# An antibody Fv at the helix, strand edge and tail of a POTRA domain

The surface this binder covers has three parts: a helix near the target's C terminus that mixes acidic and hydrophobic side chains, the short tail that follows it, and a neighbouring set of strands. The target is a POTRA domain-containing protein from Peribacillus, and the sequence shown may be just one domain of it. Every structure and outcome here is predicted, and none rests on a measurement.

Target sequence: MNINLEVTLLVNETQVLQKGVFPVNNSRFKENPNKEVALVTSEWIKQLRKKSGFFYEAQIVKVSYDNNEITDIIMESMFFRS

Starting Fv: VH: DVQLQESGPSLVKPSQTLSLTCSVTGDGGNVVVWSWIRKFPGNRLEYMGYVNYNGNAYYNPSLKSRISITRDTSKNQYYLDLNSVTTEDTATYYCANTFTRYWGQGTLVTVSA VL: DIVLTQSPATLSVTPGNSVSLSCRASQSPVAVRHWYQQKSHESPRLLIKYIATRESGIPSRFRGRGRGTRFRLSINSVETEDFGMYFCQQISHDDVTFGGGTKLEIK

Predicted starting complex, target first:
């Protein structure tokens, strides 16, 4: 199945909205949707930073999927060891 | 609506172990990291370390030989043990989630003979 | 690891005036950056998360901004309840550090 991701990034004090539609692993999503969305989001941001120097120092300000804000969960998953 | 509450002794003698408990109520079920932070006299904050949802801990290198952070998920409690304390460990101790707004009220621990 | 240098150490201000607090990181991190307020005998309160996002319930007179190694907290038209300590924080993987604090006091 697919999810609608929206990420607000801060780039040089300017907020920039990025939107995309992404497949999720159905088994992982059923078991823990927030964790699966965090993995998909993390990979997307990694690719944005690779493709464009503009996004190199982008900072995540907000993350939503299908109108659910999940920012704090995503940030914890990205910055602390499991 | 998450609430954290520290408990434990307010006075500990040098060379002993400081042991504190953080009790959590109303958690959202999505918190992955539970932290201990302390504030020294003179208003300096120090991040002490965390325990994650898997029970694994990470410690500030300045403390790693003396510190243990553990949890009991059945009681929704997290624990701090700090061994071999000195007067320099006198501080207000907080349990907190570093990425969220949730801090306990803090508990002052004095290390004195 | 990343050192946060907070300046000034003390700000004396007459209520109604505006102030700006500065925090500088020792290196350019891919890091979470927050601001906390702590009044006497209270726990720290999150004011600004992710550089510029106000926490729910925080008045609009508090504004965060920053880029690179520098980030700032502005308070427009300081009110009497704003006096107290302010701390910046960064989180870069398992490296969590706080600034030394800024005391906001009445002039």
């Amino acid at each position: 199945m697919n999810i609608n991701l929206e990420v607000t990034l801060l780039v040089n004090e300017t907020q920039v909205l990025q939107k995309g539609v992404f497949p999720v692993n159905n088994s992982r999503f059923k078991e823990n949707p927030n964790k699966e969305v965090a993995l998909v989001t993390s990979e997307w941001i990694k690719q944005l930073r690779k493709k464009s120097g503009f996004f190199y120092e982008a900072q995540i300000v907000k993350v939503s999927y299908d109108n659910n804000e999940i920012t704090d969960i995503i940030m914890e998953s990205m910055f602390f060891r499991s | 609506d998450v609430q954290l509450q520290e408990s434990g002794p307010s006075l500990v003698k040098p060379s002993q172990t400081l042991s504190l408990t953080c009790s959590v109520t109303g958690d959202g079920g999505n918190v992955v990291v539970w932290s201990w932070i302390r504030k020294f006299p003179g208003n300096r904050l120090e991040y002490m370390g965390y325990v994650n949802y898997n029970g694994n801990a990470y410690y500030n290198p300045s403390l790693k030989s003396r510190i243990s952070i553990t949890r009991d998920t059945s009681k929704n409690q997290y624990y701090l043990d700090l061994n071999s304390v000195t007067t320099e460990d006198t501080a207000t101790y907080y349990c907190a989630n570093t990425f969220t707004r949730y801090w306990g009220q803090g508990t002052l621990v004095t290390v004195s003979a | 690891d990343i050192v946060l240098t907070q300046s000034p150490a003390t700000l004396s201000v007459t209520p109604g005036n505006s102030v700006s607090l500065s925090c500088r990181a020792s290196q350019s991190p891919v890091a979470v950056r927050h601001w906390y307020q702590q009044k006497s005998h209270e726990s720290p309160r999150l004011l600004i998360k992710y550089i510029a996002t106000r926490e729910s319930g925080i008045p609009s007179r508090f504004r965060g901004r920053g880029r690179g190694t520098r980030f700032r907290l502005s308070i427009n038209s300081v009110e009497t309840e704003d006096f107290g300590m302010y701390f910046c924080q960064q989180i870069s993987h398992d490296d969590v550090t706080f600034g030394g604090g800024t005391k906001l006091e009445i002039k």

HC and LC mark the binder's heavy and light chains, and each chain is numbered sequentially, without an antibody numbering scheme.

In the starting model, HC Phe99 and LC Tyr50 lie against the helix. On the tail, target Phe80 sits among hydrophobic residues from both chains, and target Arg81 pairs with LC Asp94. LC Ile51 rests on the strands. Each trial modifies the parent sequence, meaning the best design so far, and is compared with it.

## The helix, the tail and their borders

The first trial combines HC threonine 98 to asparagine with LC tyrosine 50 to threonine. Upon these substitutions, the complex is predicted to form far less readily. HC Thr98, in CDR-H3, has no lasting contact with the target, whereas LC Tyr50, in CDR-L2, covers target Val61, Thr71 and Met75 and hydrogen-bonds to Asp72. The variant yields no reliable model of the complex. Threonine is probably too short to replace the ring, but either substitution could be responsible, and neither is kept.

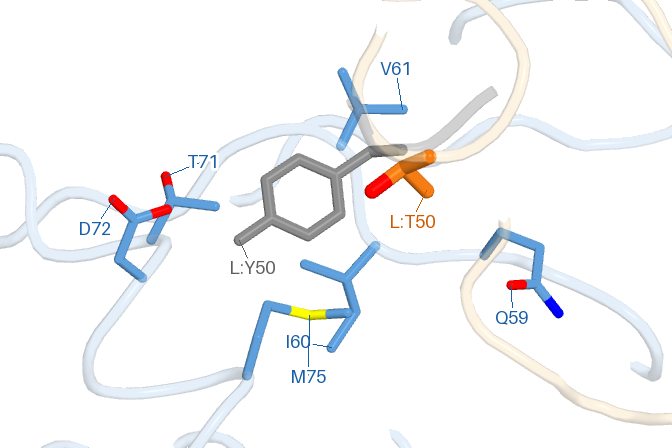
LC tyrosine 50 to threonine, with the old side chain gray, the new one orange, and target residues including Val61, Thr71, Asp72 and Met75 blue. Dashes in these pictures mark polar contacts in a single prediction; a bond that most other predictions lack is treated as absent in the text.

Next comes LC histidine 93 to threonine, in CDR-L3. This variant is predicted to engage the target about as strongly as the parent sequence does. Histidine only grazes target Met78 and Phe79, and threonine brushes those two and Arg81. Neither side chain seems to contribute much, and histidine stays.

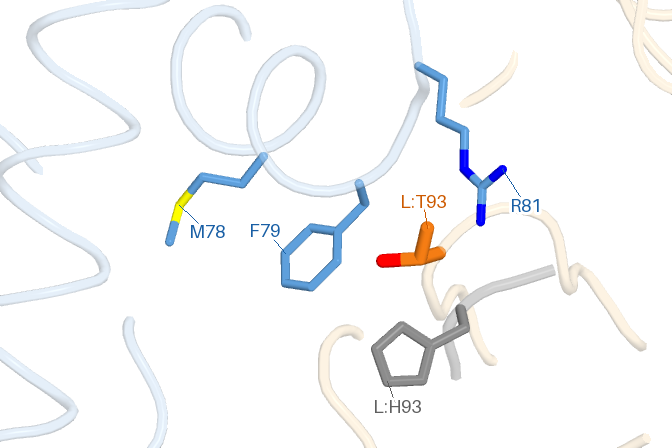
LC histidine 93 to threonine, beside target Met78, Phe79 and Arg81.

With LC valine 30 to threonine, in CDR-L1, the binder's modelled grip is about the same. Valine makes glancing contact with target Gln59, while threonine rests against Arg49. Elsewhere, HC Tyr53 gains a hydrogen bond to target Asn32, and HC Asn56 gains one to the backbone of target Ser82. Extra contacts in a model need not add up to a better design, and the substitution is dropped.

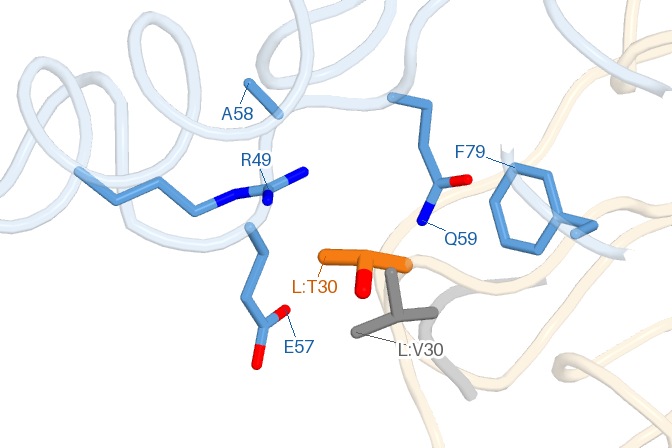
LC valine 30 to threonine, near target Arg49, Gln59 and Phe79.

The following trial pairs HC tyrosine 58 to threonine with LC lysine 49 to arginine. The complex is computed to form much less readily. In the parent sequence, the CDR-H2 tyrosine lies against target Arg81, and the framework lysine just reaches target Asp72. The variant cannot be placed on the target with confidence. Losing an aromatic support for Arg81 is a plausible cause, although the bulkier LC residue may also matter. Both substitutions are discarded.

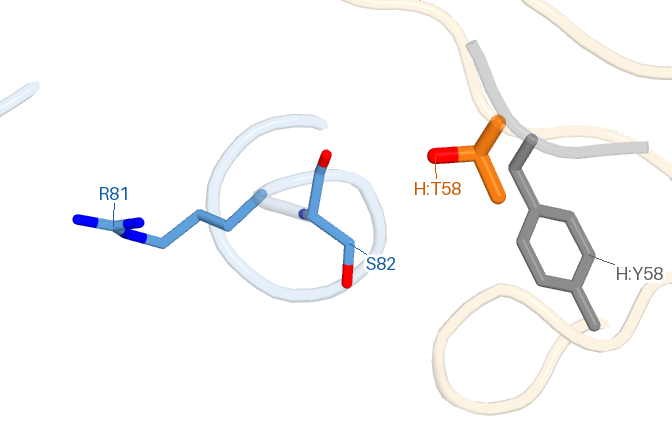
HC tyrosine 58 to threonine, beside target Arg81 and Ser82.

## The strand edge and the end of the tail

The LC threonine 53 to valine variant is expected to engage the target about as strongly as the parent sequence does. Exchanging a hydroxyl for a methyl turns this CDR-L2 residue's faint contact with target Val61 into real packing, and LC Val30 settles against target Arg49. The added hydrophobic contact may be too small to matter, and threonine remains.

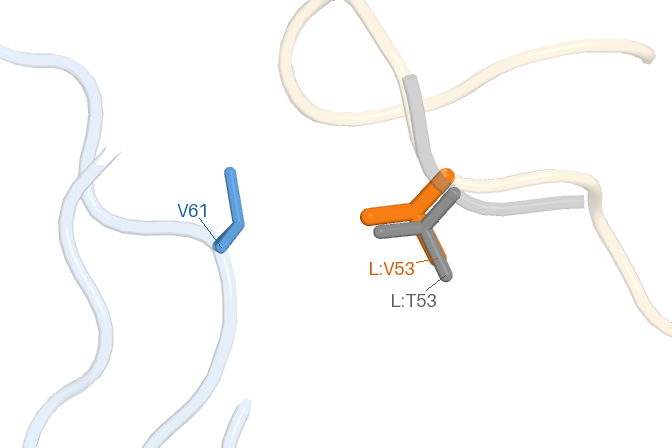
LC threonine 53 to valine, next to target Val61.

With LC proline 29 to glycine, the binder is predicted to grip the target better. Proline makes no persistent contact, but glycine forms a backbone hydrogen bond to target Gln59, on a strand. Its neighbour LC Val30 now lies against target Arg49 and Phe79. Proline restricts the backbone and lacks an amide hydrogen, so glycine probably frees CDR-L1 to fit along the strand. LC Gly29 enters the parent sequence.

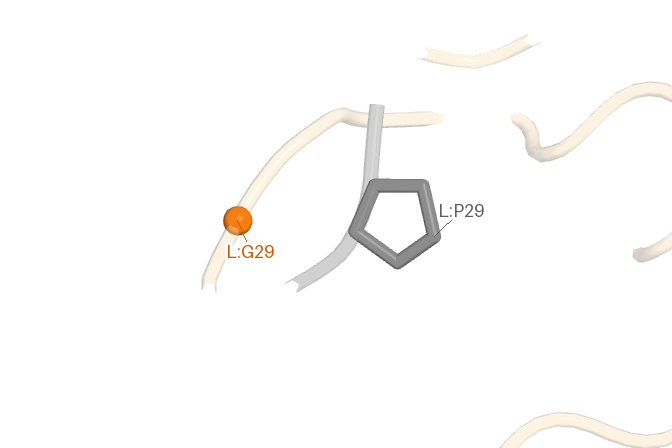
LC proline 29 to glycine, with no target residue near enough to be drawn.

Upon changing HC tyrosine 58 to phenylalanine, the complex is predicted to form about as readily. The ring still lies against target Arg81, but the hydrogen bond that tyrosine makes to the backbone of target Ser82 is gone. Meanwhile LC Ala31 gains a backbone hydrogen bond to target Gln59, and HC Asn30 leaves target Ile73. The hydroxyl appears dispensable, though removing it brings no benefit, and tyrosine stays.

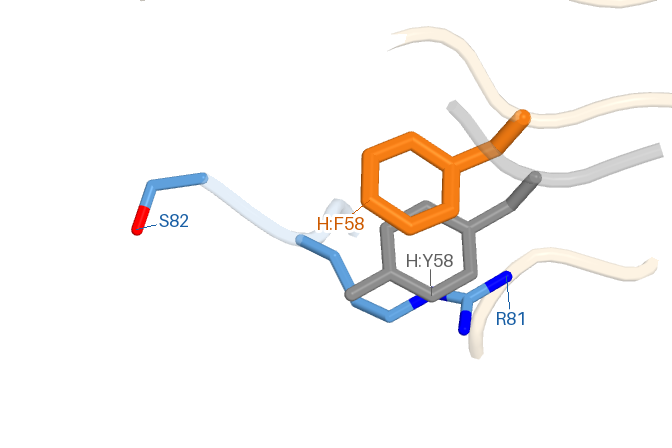
HC tyrosine 58 to phenylalanine, beside target Arg81 and Ser82.

The LC valine 30 to isoleucine variant is computed to engage the target more strongly than the parent sequence does. Valine contacts target Arg49 and Phe79, whereas isoleucine reaches Ile45, Lys46 and Arg49 on a second target helix. Hydrogen bonds involving backbone atoms appear between LC Ala31 and target Gln59, LC Gly68 and target Glu57, and HC Asn56 and target Ser82, while LC Arg67 leaves target Glu13. Valine-sized threonine made no difference in the earlier background, so the extra hydrophobic reach is the likely advantage. LC Ile30 is carried forward.

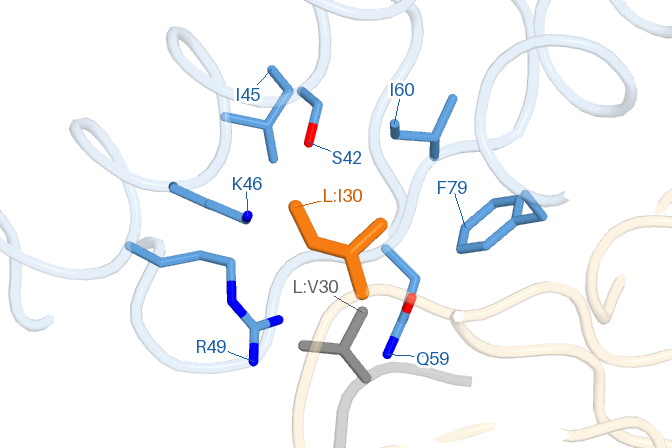
LC valine 30 to isoleucine, among target residues including Ile45, Lys46, Arg49 and Phe79.

## The acidic helix face and the adjoining tail

This trial changes HC phenylalanine 99 to tryptophan and HC arginine 101 to tyrosine, both in CDR-H3. With them, the predicted grip is far worse. Tryptophan keeps the contacts with target Met75, Glu76 and Phe80 and adds Phe79. Tyrosine replaces arginine's salt bridge to target Asp72 with a hydrogen bond. Elsewhere, HC Tyr58 loses its bond to target Ser82, LC Ile30 leaves target Lys46, and LC Ile91 leaves target Phe79. The larger ring may disturb its neighbours, or the acidic helix may favor the lost positive charge. The trial cannot separate these explanations, and the pair is dropped.

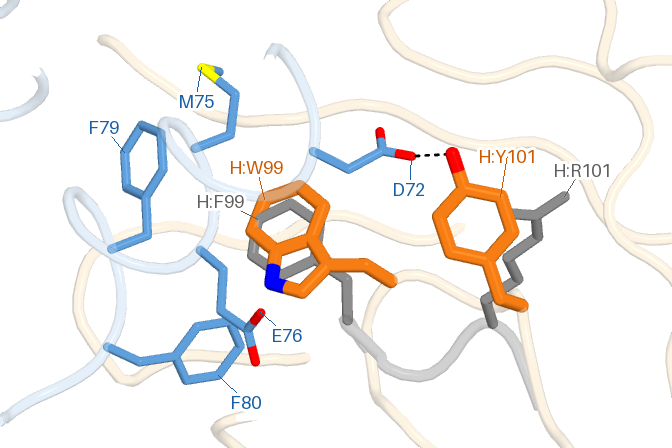
HC phenylalanine 99 to tryptophan and HC arginine 101 to tyrosine, with target Asp72, Met75, Glu76, Phe79 and Phe80.

HC tyrosine 58 to phenylalanine returns, now alongside LC Ile30. The complex is expected to form about as readily as with the parent sequence. Again the contact with target Arg81 survives and the bond to target Ser82 disappears, which supports the view that the hydroxyl adds little. Tyrosine is retained.

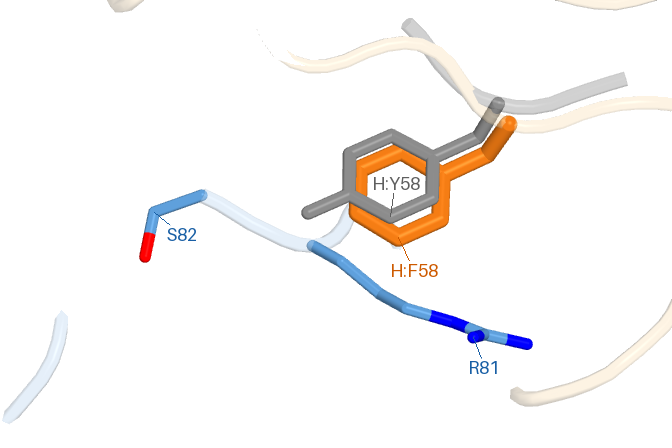
HC tyrosine 58 to phenylalanine, shown with target Arg81 and Ser82.

The variant combining HC valine 33 to alanine with LC tyrosine 50 to proline is predicted to engage the target far less strongly than the parent sequence does. HC Val33, in CDR-H1, touches target Glu76 and Phe80 and bonds to Glu76 through its backbone. LC Tyr50 spans target Val61, Thr71, Asp72 and Met75. No trustworthy arrangement emerges for the variant. Both substitutions remove packing surface, and proline may also distort CDR-L2. Suspicion again falls on losing LC Tyr50, though it is not isolated, and neither substitution is kept.

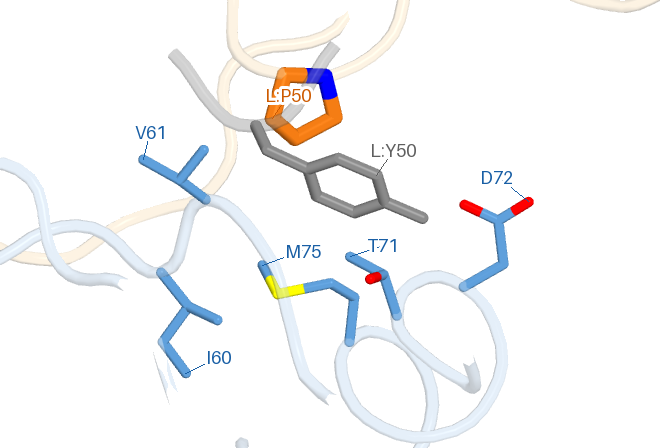
LC tyrosine 50 to proline, near target Val61, Thr71, Asp72 and Met75.

With HC valine 33 to leucine and HC threonine 98 to valine, the binder's modelled grip is better. Leucine preserves the contacts with target Glu76 and Phe80, including the backbone bond. HC Thr98 only skims target Glu76, whereas HC Val98 meets target Phe80. Nearby, HC Asn97 gains a hydrogen bond to target Glu76, HC Phe99 reaches target Phe79, and HC Thr100 meets target Asp72. In exchange, HC Val32 leaves target Glu76, and HC Asn52 and HC Asn56 lose their bonds to target Ser82. A fuller hydrophobic pocket around Phe80 plausibly outweighs those losses. The credit belongs to the pair, and both join the parent sequence.

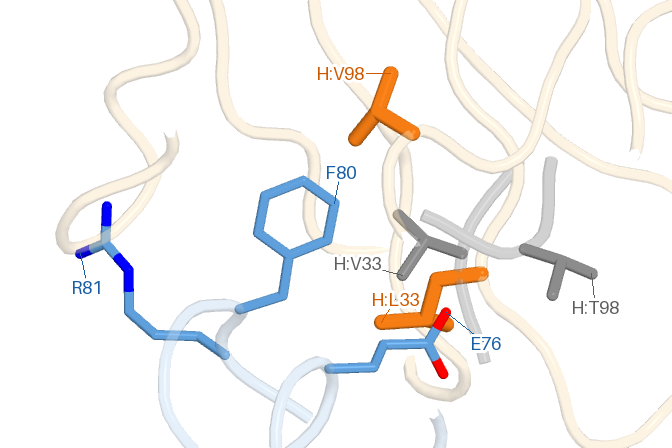
HC valine 33 to leucine and HC threonine 98 to valine, around target Glu76, Phe80 and Arg81.

## The hydrophobic helix face and the outer loops

Upon changing LC valine 32 to leucine, in CDR-L1, the complex is predicted to form less readily. Both side chains sit against target Met75 and Phe79, but CDR-H3 loses the contacts of HC Asn97 with target Glu76, HC Phe99 with target Phe79, and HC Thr100 with target Asp72. Gains elsewhere, including a salt bridge from HC Arg101 to target Asp72, apparently do not compensate. The longer side chain may shift the helix relative to the heavy chain. Valine stays.

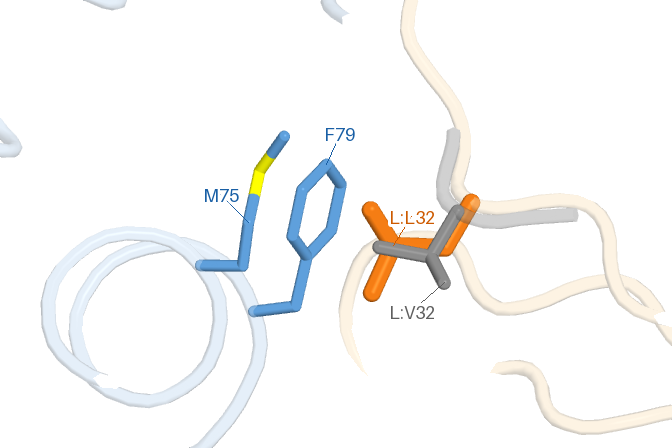
LC valine 32 to leucine, against target Met75 and Phe79.

The next variant joins HC asparagine 30 to threonine with LC valine 32 to leucine. It is computed to engage the target less strongly than the parent sequence does. HC position 30 has no stable target contact with either side chain. Leucine keeps valine's partners, target Met75 and Phe79, and the same CDR-H3 contacts vanish even as others form. Leucine alone seems sufficient to explain the result, and the pair is set aside.

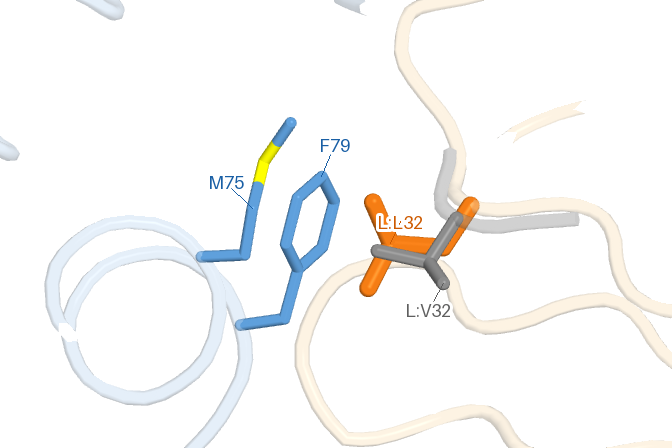
LC valine 32 to leucine, beside target Met75 and Phe79.

With HC asparagine 54 to glycine, in CDR-H2, the predicted grip is about the same. Asparagine scarcely reaches target Ser82, and glycine makes no consistent contact. This side chain appears to offer little at the rim of the interface, and the parent sequence is unchanged.

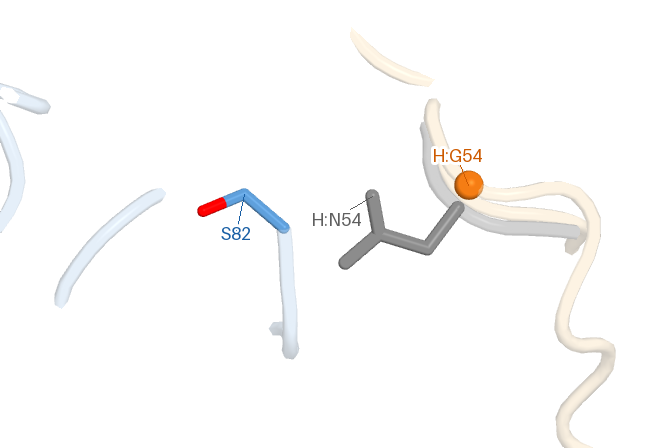
HC asparagine 54 to glycine, near target Ser82.

Upon changing LC valine 32 to leucine and LC glutamate 55 to leucine, the complex is expected to form less readily. LC position 55, in CDR-L2, holds no regular contact before or after. LC Leu32 still meets target Met75 and Phe79, with the familiar losses in CDR-H3. The second substitution seems to offer no rescue, and neither is adopted.

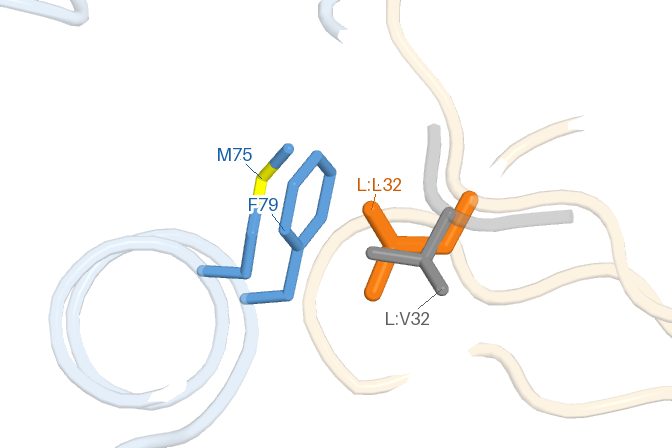
LC valine 32 to leucine, shown with target Met75 and Phe79.

The variant carrying HC glycine 29 to valine and LC valine 32 to leucine is predicted to engage the target less strongly than the parent sequence does. Neither residue at HC position 29 settles on the target. LC Leu32 retains target Met75 and Phe79 while CDR-H3 loses the same contacts once more. This repetition suggests that the site suits valine's compact shape, and both substitutions are discarded.

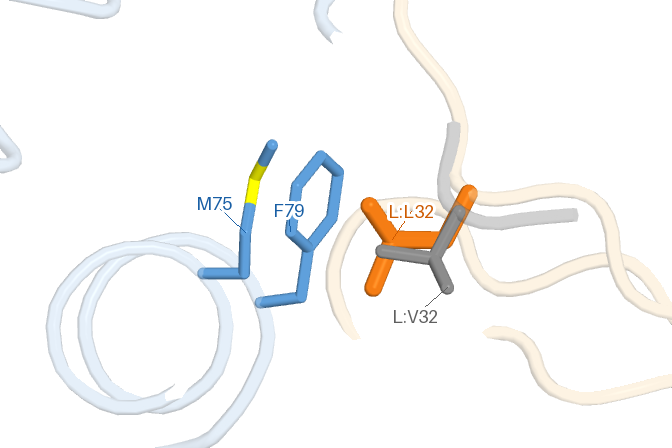
LC valine 32 to leucine, next to target Met75 and Phe79.

## The face of the strands

With LC isoleucine 51 to arginine, in CDR-L2, the binder's computed grip is far worse. Arginine touches target Leu10 and Gln59, as isoleucine does. However, LC Gly29 and LC Ala31 lose their backbone bonds to target Gln59, and LC Ile30 leaves target Ile45. New contacts, such as a hydrogen bond from LC Ser28 to target Glu57, seem to be poor compensation. A long, charged side chain probably fits this partly hydrophobic patch badly and displaces CDR-L1. Isoleucine remains.

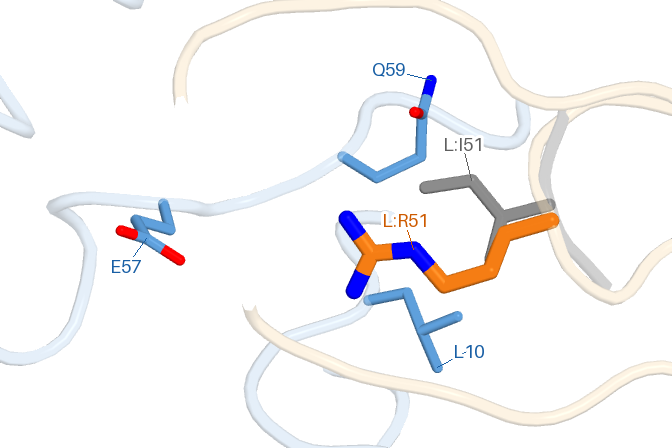
LC isoleucine 51 to arginine, near target Leu10, Glu57 and Gln59.

## The whole interface

The best design carries LC proline 29 to glycine, LC valine 30 to isoleucine, HC valine 33 to leucine and HC threonine 98 to valine. It is predicted to bind far better than the starting Fv, and its interface is modelled with confidence.

Final Fv: VH: DVQLQESGPSLVKPSQTLSLTCSVTGDGGNVVLWSWIRKFPGNRLEYMGYVNYNGNAYYNPSLKSRISITRDTSKNQYYLDLNSVTTEDTATYYCANVFTRYWGQGTLVTVSA VL: DIVLTQSPATLSVTPGNSVSLSCRASQSGIAVRHWYQQKSHESPRLLIKYIATRESGIPSRFRGRGRGTRFRLSINSVETEDFGMYFCQQISHDDVTFGGGTKLEIK

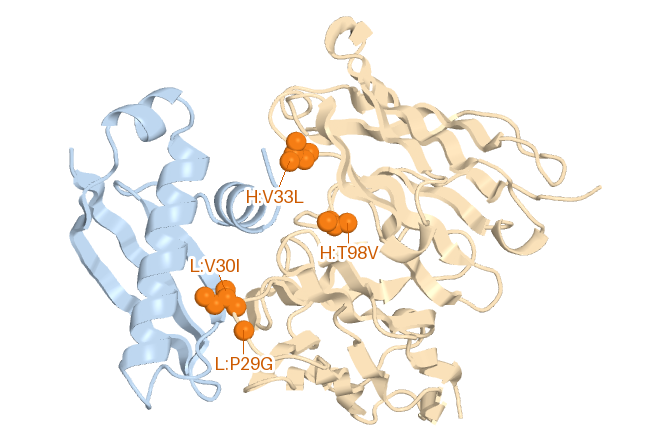
The whole final complex, with the target pale blue, the binder pale orange and the side chains that differ from the start as orange spheres.

On the tail, the predictions favor a hydrophobic enclosure for target Phe80, built from HC Leu33, HC Tyr50, HC Val98, HC Phe99 and LC Val96. Target Arg81 is met by the negative charge of LC Asp94 and by a ring at HC position 58, where tyrosine and phenylalanine serve about equally.

Along the strands and second helix, they favor a flexible glycine at LC position 29, backbone hydrogen bonds to target Gln59, and hydrophobic isoleucines at LC positions 30 and 51. On the C-terminal helix, they favor compact valine at LC position 32. They also support keeping LC Tyr50, HC Phe99 and HC Arg101, although those residues are changed only in paired substitutions.

The predictions argue against leucine at LC position 32 and arginine at LC position 51, and show little return from changes at the rim, such as HC position 54 or LC position 93. A larger side chain can keep its own contacts while another loop loses its hold, so each substitution is best judged across the whole interface.